User: The target is a nitrile hydratase beta subunit domain-containing protein from Delftia.

Target sequence: MPAMPIDPTHPKHTVHQRVVAGFAGHWKAHGDKYPQRFRLPPEELYHLDHVMHKGEHPGTMWGVPLDADPNTRGEMIAIDGTVVSIAPADPAPAA

Starting nanobody: QVQLQESGGGLVQAGGSLRLSCAASGSGSSIDAMGWYRQAPGKQREFVAISRNPNNRYAGSVKGRFTISRDNAKNTVYLQMNSLEPEDTAVYYCNVLVELQFYWGQGTQVTVSA

Computed backbone of the complex, before any changes:
């Protein structure tokens, strides 16, 4: 059977860029300060920690905790406690 | 395309000091953040410090002993390590963020003898 192409928009493949964009947006909004934590779907956090980061520094990024939460599509908790979405983009609707 | 070169590691007695450097080259854009991680034998890589001017962040285990600084003209980050302890022994890795991409250095060994 032919190999299925990797879907670069699958949430596990976008999680790294979404977290990094969260940091960048937080720096812009909060005077270059750092967020309190991120909350990610468990599959995305596992992929980030064990596939993308190869188990080298699981559960954090630059000392900011990355927590598993099965009830979110992706959130950043800002320094002031505001919850900011970092959910992946929804797929385009079928025509 | 971004290349990182760490230096300044070595062997030092407990209570001593070292200064690590990491020079970044090949960036077409300004560097958003620069920092350090470390990995001791048999342990996972752990966060040490990050510099995003003017706000620096440190791991609790190094706070008060280590100081991160940047020279933006040279695209270089430094880690001043004072009051070194044997548990600081590790390979230290430079880490930078450019245009939403992480880059890692090859690492420099720091060994602190009792």
């Amino acid at each position: 059977m032919p190999a299925m192409p990797i879907d670069p928009t699958h949430p596990k493949h976008t999680v790294h860029q979404r977290v990094v964009a969260g940091f960048a947006g937080h720096w812009k909004a909060h005077g270059d300060k750092y967020p309190q934590r991120f909350r990610l779907p468990p599959e995305e956090l596992y992929h980030l920690d064990h596939v993308m980061h190869k188990g080298e520094h699981p559960g954090t990024m630059w000392g900011v905790p990355l927590d598993a939460d099965p009830n979110t599509r992706g959130e950043m908790i800002a320094i002031d406690g505001t919850v900011v979405s970092i959910a992946p983009a929804d797929p385009a609707p079928a025509a | 395309q971004v290349q990182l070169q760490e230096s300044g590691g070595g062997l030092v007695q407990a209570g001593g000091s070292l200064r690590l450097s990491c020079a970044a080259s090949g960036s077409g854009s300004s560097i958003d953040a620069m920092g350090w991680y470390r990995q001791a034998p048999g342990k996972q890589r752990e966060f040490v410090a990050i510099s995003r001017n003017p706000n620096n962040r440190y791991a609790g285990s190094v706070k008060g002993r280590f100081t991160i600084s940047r020279d933006n003209a040279k695209n270089t980050v430094y880690l001043q390590m004072n009051s070194l302890e044997p548990e600081d022994t590790a390979v230290y890795y430079c880490n930078v963020l450019v245009e939403l991409q992480f880059y890692w250095g090859q690492g420099t060994q720091v060994t602190v003898s009792a």

All structures and binding effects here are computed, not measured.

Numbering each chain sequentially, what happens if the binder takes isoleucine 50 to asparagine, arginine 52 to isoleucine and leucine 97 to valine?

Model: This mutant ranks far lower, so the start remains the incumbent, the best design so far. Originally, Ile50 rests against the target's Tyr34 and Trp62, Arg52 meets its Trp27 and forms a salt bridge with its Asp32, and Leu97 touches its Val20, Trp27 and Trp62. The mutant cannot be placed reliably, but losing both charge and hydrophobic surface is a plausible cause.

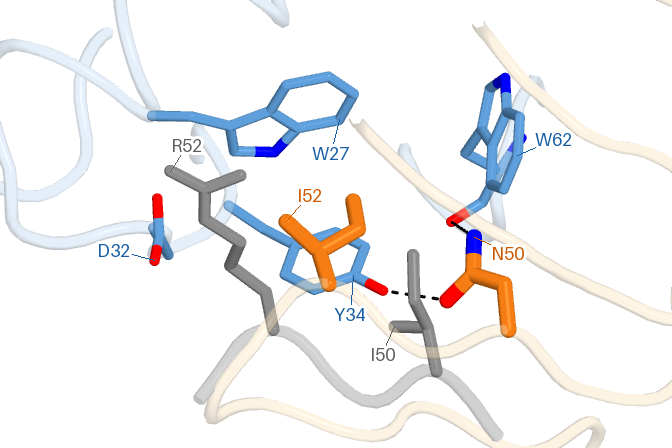
Arginine 52 to isoleucine and isoleucine 50 to asparagine, with old side chains gray, new ones orange, and target Trp27, Asp32, Tyr34 and Trp62 blue. Dashes in these pictures mark polar contacts in a single prediction; the discussion ignores those that don't recur across predictions.

User: What about swapping the binder's asparagine 55 to aspartate?

Model: Computed binding goes down. Asn55 hydrogen-bonds to the target backbone at Gly31 and Asp32. The new arrangement is uncertain, but aspartate lacks the amide's hydrogen-bond donor and may be repelled by that Asp32.

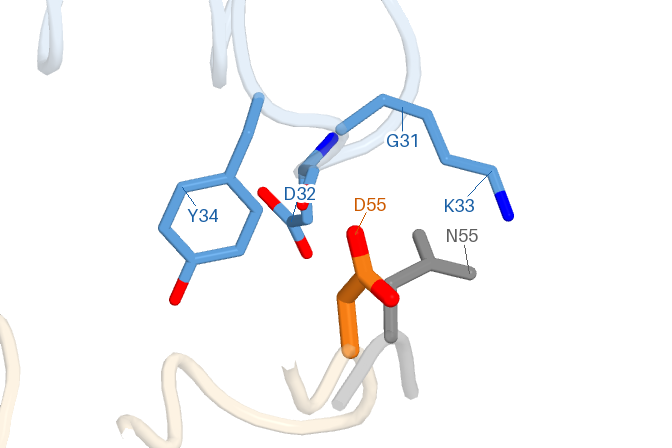
Asparagine 55 to aspartate, beside target Gly31, Asp32 and Tyr34.

User: And glutamine 101 to glutamate?

Model: The ranking is essentially unchanged, and the incumbent stays. Gln101 only grazes the target's Gln17, whereas Glu101 hydrogen-bonds to it. That bond may do little more than replace bonds to water.

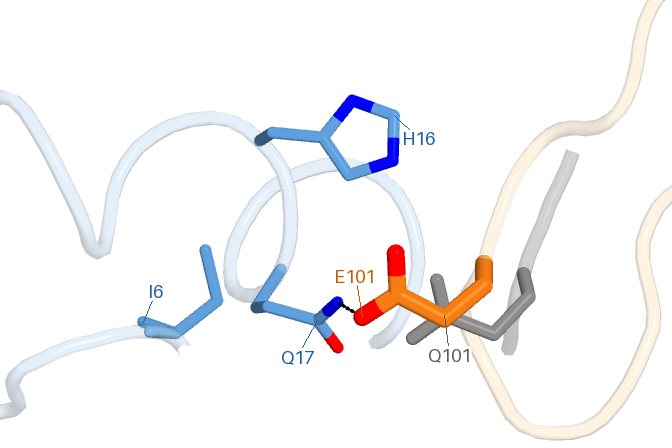
Glutamine 101 to glutamate, with target Ile6, His16 and Gln17.

User: How does phenylalanine 102 to glutamate fare?

Model: The modelled interface improves, making this mutant the incumbent. Phe102 lies against the target's His16, Val20, Met61 and Trp62. Glu102 keeps only His16 and Trp62 of these but adds a hydrogen bond to the histidine, which may suit a polar partner. Elsewhere, the binder's Asn55 gains packing against target Tyr34.

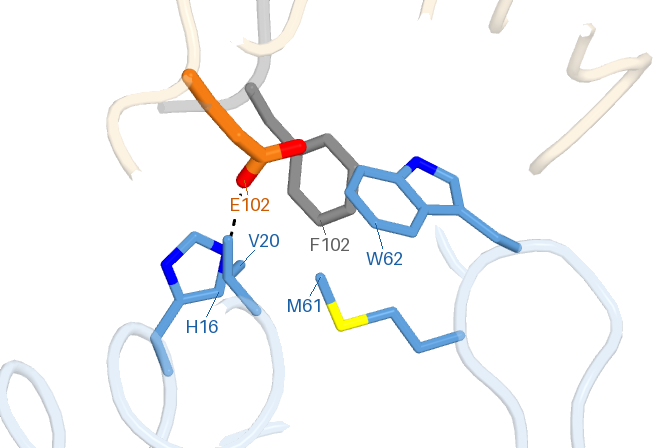
Phenylalanine 102 to glutamate, among target His16, Val20, Met61 and Trp62.

User: What about asparagine 56 to serine, arginine 57 to leucine and glutamate 102 to arginine?

Model: The combination is predicted to diminish binding sharply. In the incumbent, Asn56 skims the target's Tyr34, Arg57 hydrogen-bonds to its backbone at Trp62 and Gly63, and Glu102 bonds to its His16. No dependable pose emerges, so removing those bonds and reversing the charge at 102 are only possible causes.

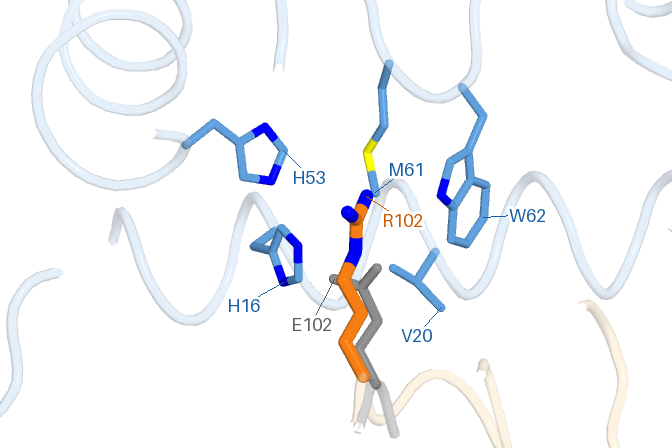
Glutamate 102 to arginine, laid onto the earlier design's pose near target His16, His53 and Trp62.

User: And isoleucine 50 to leucine, asparagine 56 to tyrosine and leucine 100 to tyrosine?

Model: The modelled interface deteriorates greatly. Leu50 retains the target's Tyr34 and Trp62, and Tyr100 adds its Val20 to an existing Ala21 contact. Tyr56 finds no steady partner, while the binder's Asn55 loses its backbone bond to target Tyr34 and Arg57 leaves target Val64. The binder's CDR2 loop may be disturbed, though these modest changes hardly explain so large a drop.

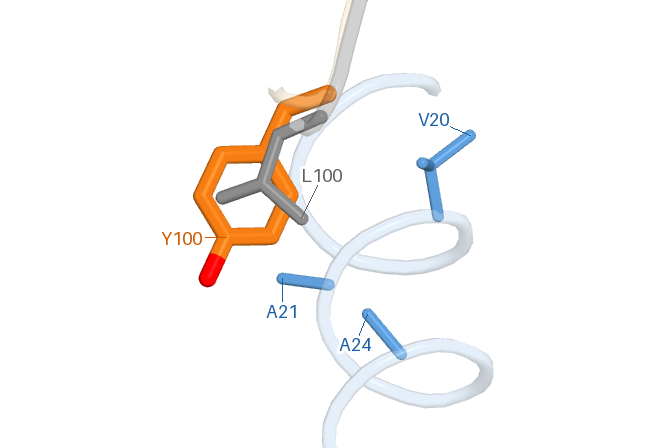
Leucine 100 to tyrosine, by target Val20, Ala21 and Ala24.

User: What comes of isoleucine 50 to tryptophan, arginine 52 to lysine and asparagine 95 to methionine?

Model: These swaps are computed to be unfavorable. Trp50 still meets the target's Tyr34 and Trp62, but Lys52, despite its charge, lacks the salt bridge to target Asp32. Met95 touches target Trp62 without the hydrogen bond Asn95 makes, and the binder's Tyr37 packing and Arg57 bond to that tryptophan also go. The lost polar links may matter, but no swap is isolated.

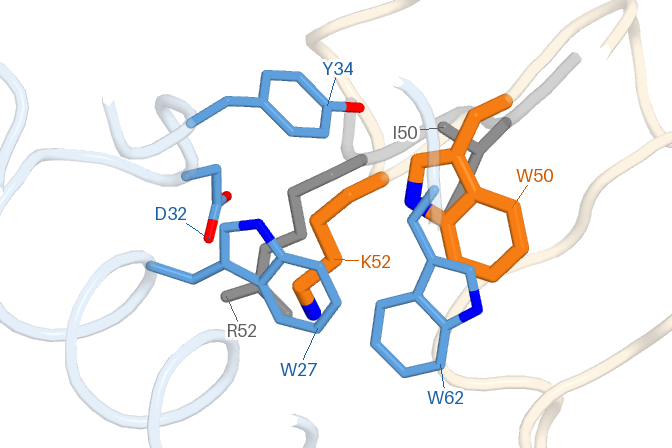
Arginine 52 to lysine and isoleucine 50 to tryptophan, with target Trp27, Asp32, Tyr34 and Trp62.

User: How about serine 29 to glycine, asparagine 53 to glycine and glutamate 102 to leucine?

Model: Computed binding holds about level, so the incumbent stands. With either residue, binder position 29 has no steady contact and 53 only brushes target Asp32. Leu102 gives up the bond to the target's His16 and lies against its Val20, Met52 and Trp62. Hydrophobic packing may compensate, although contacts also shift in CDR2.

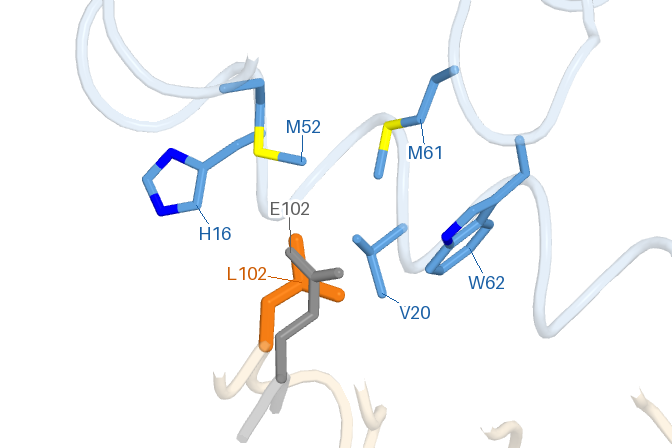
Glutamate 102 to leucine, near target His16, Val20, Met52 and Trp62.

User: What does leucine 97 to phenylalanine do?

Model: It ranks lower. Phe97 keeps leucine's contacts with the target's Val20, Trp27 and Trp62 and adds its Met61, and the binder's framework gains contacts too. However, Arg57 loses its bond to the target's Trp62 backbone and its packing against Val64. The larger ring may tilt the binder away from a better fit.

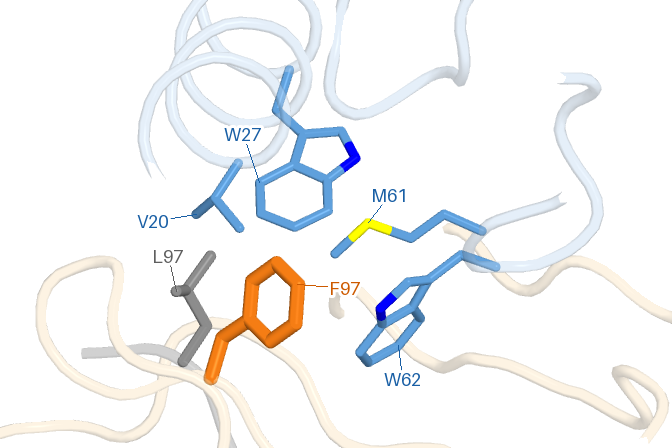
Leucine 97 to phenylalanine, among target Val20, Trp27, Met61 and Trp62.

User: And arginine 57 to leucine alone?

Model: It is computed to be roughly neutral, and the incumbent keeps arginine. Leu57 sits against the target's Tyr34 and Gly63 without arginine's backbone bonds, while the binder's Glu102 gains a hydrogen bond to target Trp62. Arginine's bonds thus seem dispensable, and this swap alone cannot explain the earlier fall alongside Ser56 and Arg102.

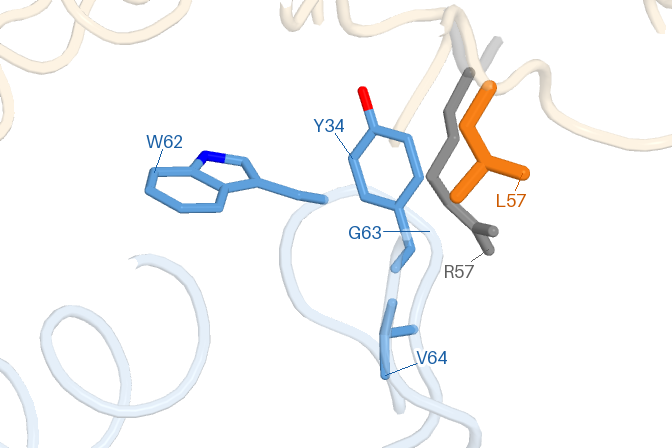
Arginine 57 to leucine, beside target Tyr34, Trp62, Gly63 and Val64.

User: What about alanine 33 to phenylalanine?

Model: The swap is predicted to diminish binding. Ala33 touches the target's Trp27, and Phe33 reaches its Trp62 as well. Yet the binder's Asn55 loses packing against target Tyr34, and Arg57 loses its bond to the Trp62 backbone. A rigid ring here may displace its neighbors.

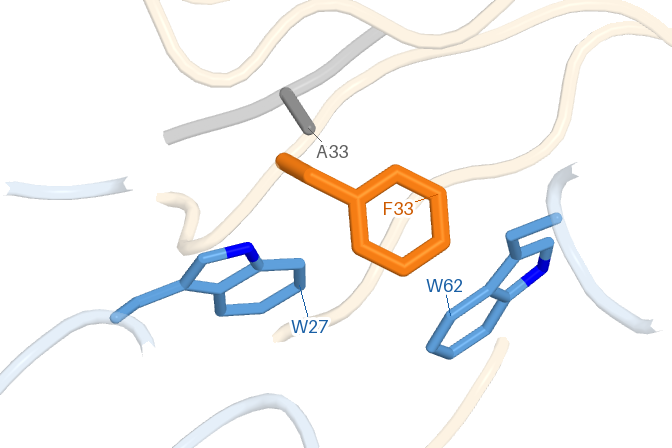
Alanine 33 to phenylalanine, with target Trp27 and Trp62.

User: And alanine 33 to leucine, isoleucine 50 to valine and asparagine 56 to proline?

Model: Computed binding goes up, and all three swaps join Glu102 in the incumbent. Leu33 spans the target's Trp27 and Trp62, Val50 preserves contact with its Tyr34 and Trp62, and Pro56, like asparagine, hardly reaches that tyrosine. The binder's Arg52 also gains packing against it. Leucine may fill space more gently than phenylalanine, with valine making room and proline stiffening the loop, but their contributions cannot be separated.

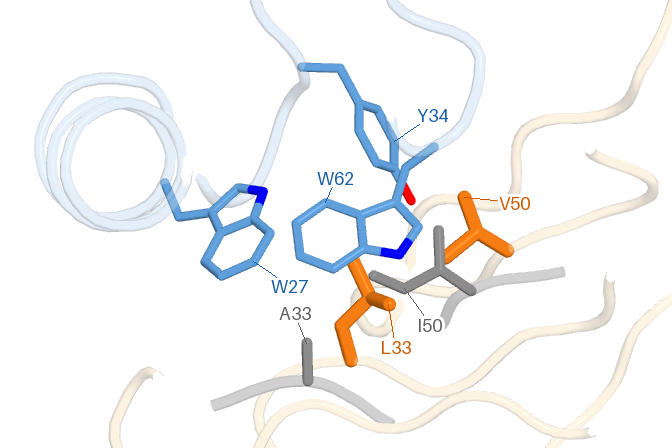
Isoleucine 50 to valine and alanine 33 to leucine, with target Trp27, Tyr34 and Trp62.

User: How do valine 50 to tyrosine, arginine 57 to leucine and leucine 100 to phenylalanine fare?

Model: That mutant ranks much lower. The incumbent's Val50 nestles against target Tyr34 and Trp62, and its Leu100 against target Val20; the mutant's contacts are too uncertain to read. Since Leu57 is tolerated alone in an earlier design, crowding by the new rings is the likelier cause.

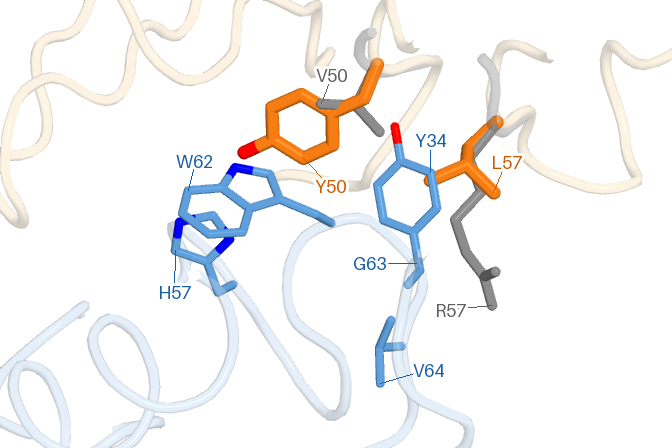
Arginine 57 to leucine and valine 50 to tyrosine, laid onto the earlier design's pose near target Tyr34, Trp62 and Gly63.

User: What about serine 51 to glycine, asparagine 55 to methionine and leucine 97 to phenylalanine?

Model: Computed binding goes down steeply, with no trustworthy placement of the binder. Ser51 scarcely meets target Tyr34, but glycine could loosen the loop. Methionine's side chain cannot reproduce Asn55's bonds to the target's Gly31 and Asp32 backbone, and Phe97 is already unfavorable alone. Any of these may contribute.

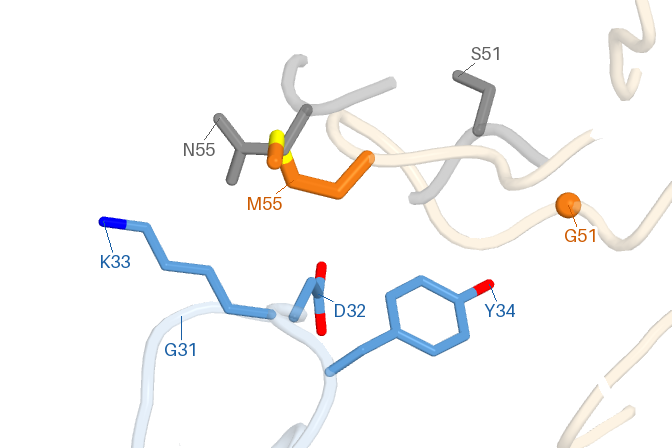
Asparagine 55 to methionine and serine 51 to glycine, beside target Gly31, Asp32 and Tyr34.

User: And proline 54 to serine, asparagine 55 to threonine and leucine 100 to methionine?

Model: Together they are predicted to boost binding, and this mutant becomes the incumbent. Ser54, like proline, has no steady target contact. Thr55 gives up the bonds to the target's Gly31 and Asp32 backbone, but rests against that aspartate and keeps its own backbone bond to target Tyr34. Met100 extends along the target helix from Val20 to Gln17 and Ala21. New hydrogen bonds also join binder Asn53 to target Asp32 and binder Glu102 to target His53. The gain could come from either loop.

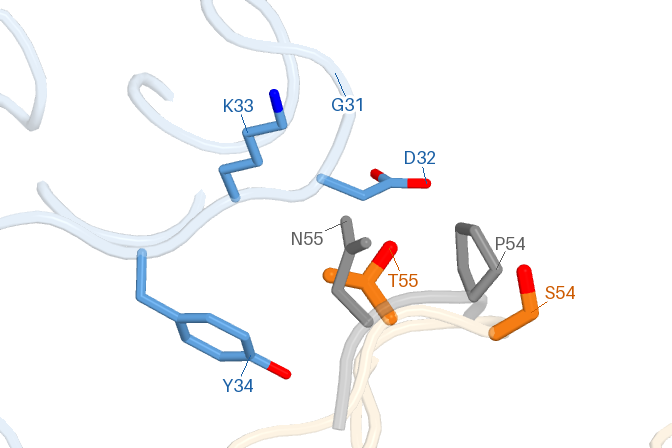
Asparagine 55 to threonine and proline 54 to serine, beside target Gly31, Asp32 and Tyr34.

User: What happens with leucine 33 to alanine, methionine 100 to leucine and glutamate 102 to leucine?

Model: The modelled interface deteriorates. Ala33 still touches the target's Trp27 and Trp62, but Leu100 reaches only its Val20, and Leu102 keeps its packing without the hydrogen bonds to target His16 and His53. Reduced helix coverage and the missing bonds probably share the cost.

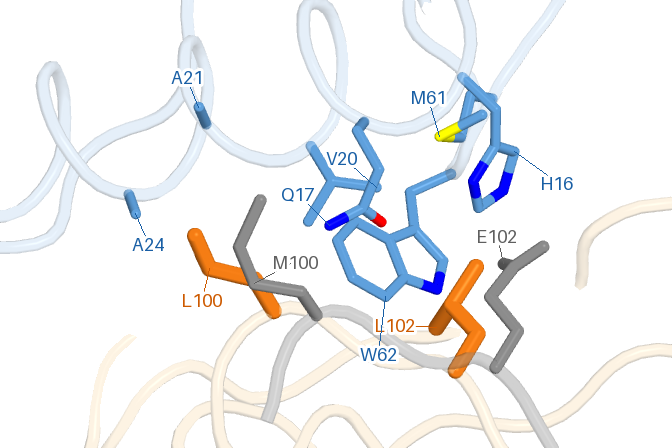
Glutamate 102 to leucine and methionine 100 to leucine, with target His16, Gln17, Val20, Ala21 and Trp62.

User: And the binder's aspartate 32 to threonine, arginine 57 to serine and glutamate 102 to tyrosine?

Model: The set is computed to be strongly unfavorable. Thr32 makes fuller contact with target Trp27, but the binder's Leu97 loses that ring. Ser57 keeps target Tyr34 without arginine's backbone bonds. Tyr102 spreads over the target's His16, Val20, Met52, Met61 and Trp62 but hydrogen-bonds to neither histidine. The added packing apparently cannot offset these losses.

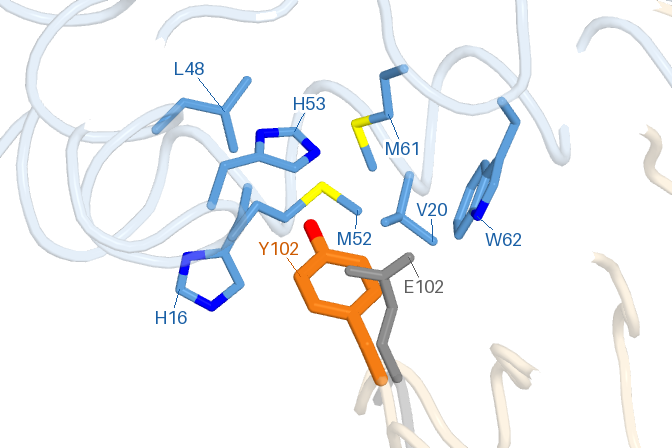
Glutamate 102 to tyrosine, among target His16, Val20, Met52, His53, Met61 and Trp62.

User: Which design is best overall, and what does this target want from a binder?

Model: The incumbent carrying Leu33, Val50, Ser54, Thr55, Pro56, Met100 and Glu102 ranks far higher than the start, with a confidently predicted interface.

Final sequence: QVQLQESGGGLVQAGGSLRLSCAASGSGSSIDLMGWYRQAPGKQREFVAVSRNSTPRYAGSVKGRFTISRDNAKNTVYLQMNSLEPEDTAVYYCNVLVEMQEYWGQGTQVTVSA

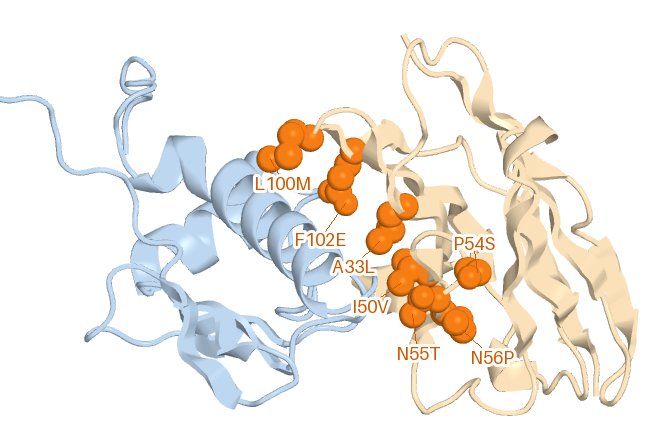
The whole final complex, with the target pale blue, the binder pale orange and side chains that differ from the start as orange spheres.

The predictions favor moderately sized aliphatic side chains around the target's Trp27, Tyr34 and Trp62, supplied by the binder's Leu33, Val50 and Leu97. Its Tyr37, Phe47 and Asn95 further surround Trp62, and flexible Met100 follows the target helix around Val20.

They also favor specific polar partners: binder Arg52 and Asn53 for target Asp32, threonine or asparagine at binder position 55, and Glu102 for target His16 and His53. Only Glu102 is shown to help on its own; the other retained swaps are supported as groups. Binder position 57 tolerates leucine as well as arginine.

The predictions disfavor phenylalanine at binder positions 33 and 97, and aspartate at 55. Aromatic swaps at 50 or 100, replacement of Arg52, and arginine or tyrosine at 102 appear only in lower-ranking combinations, so those warnings are less certain. Against this target, a larger side chain often touches more residues while predicted binding falls.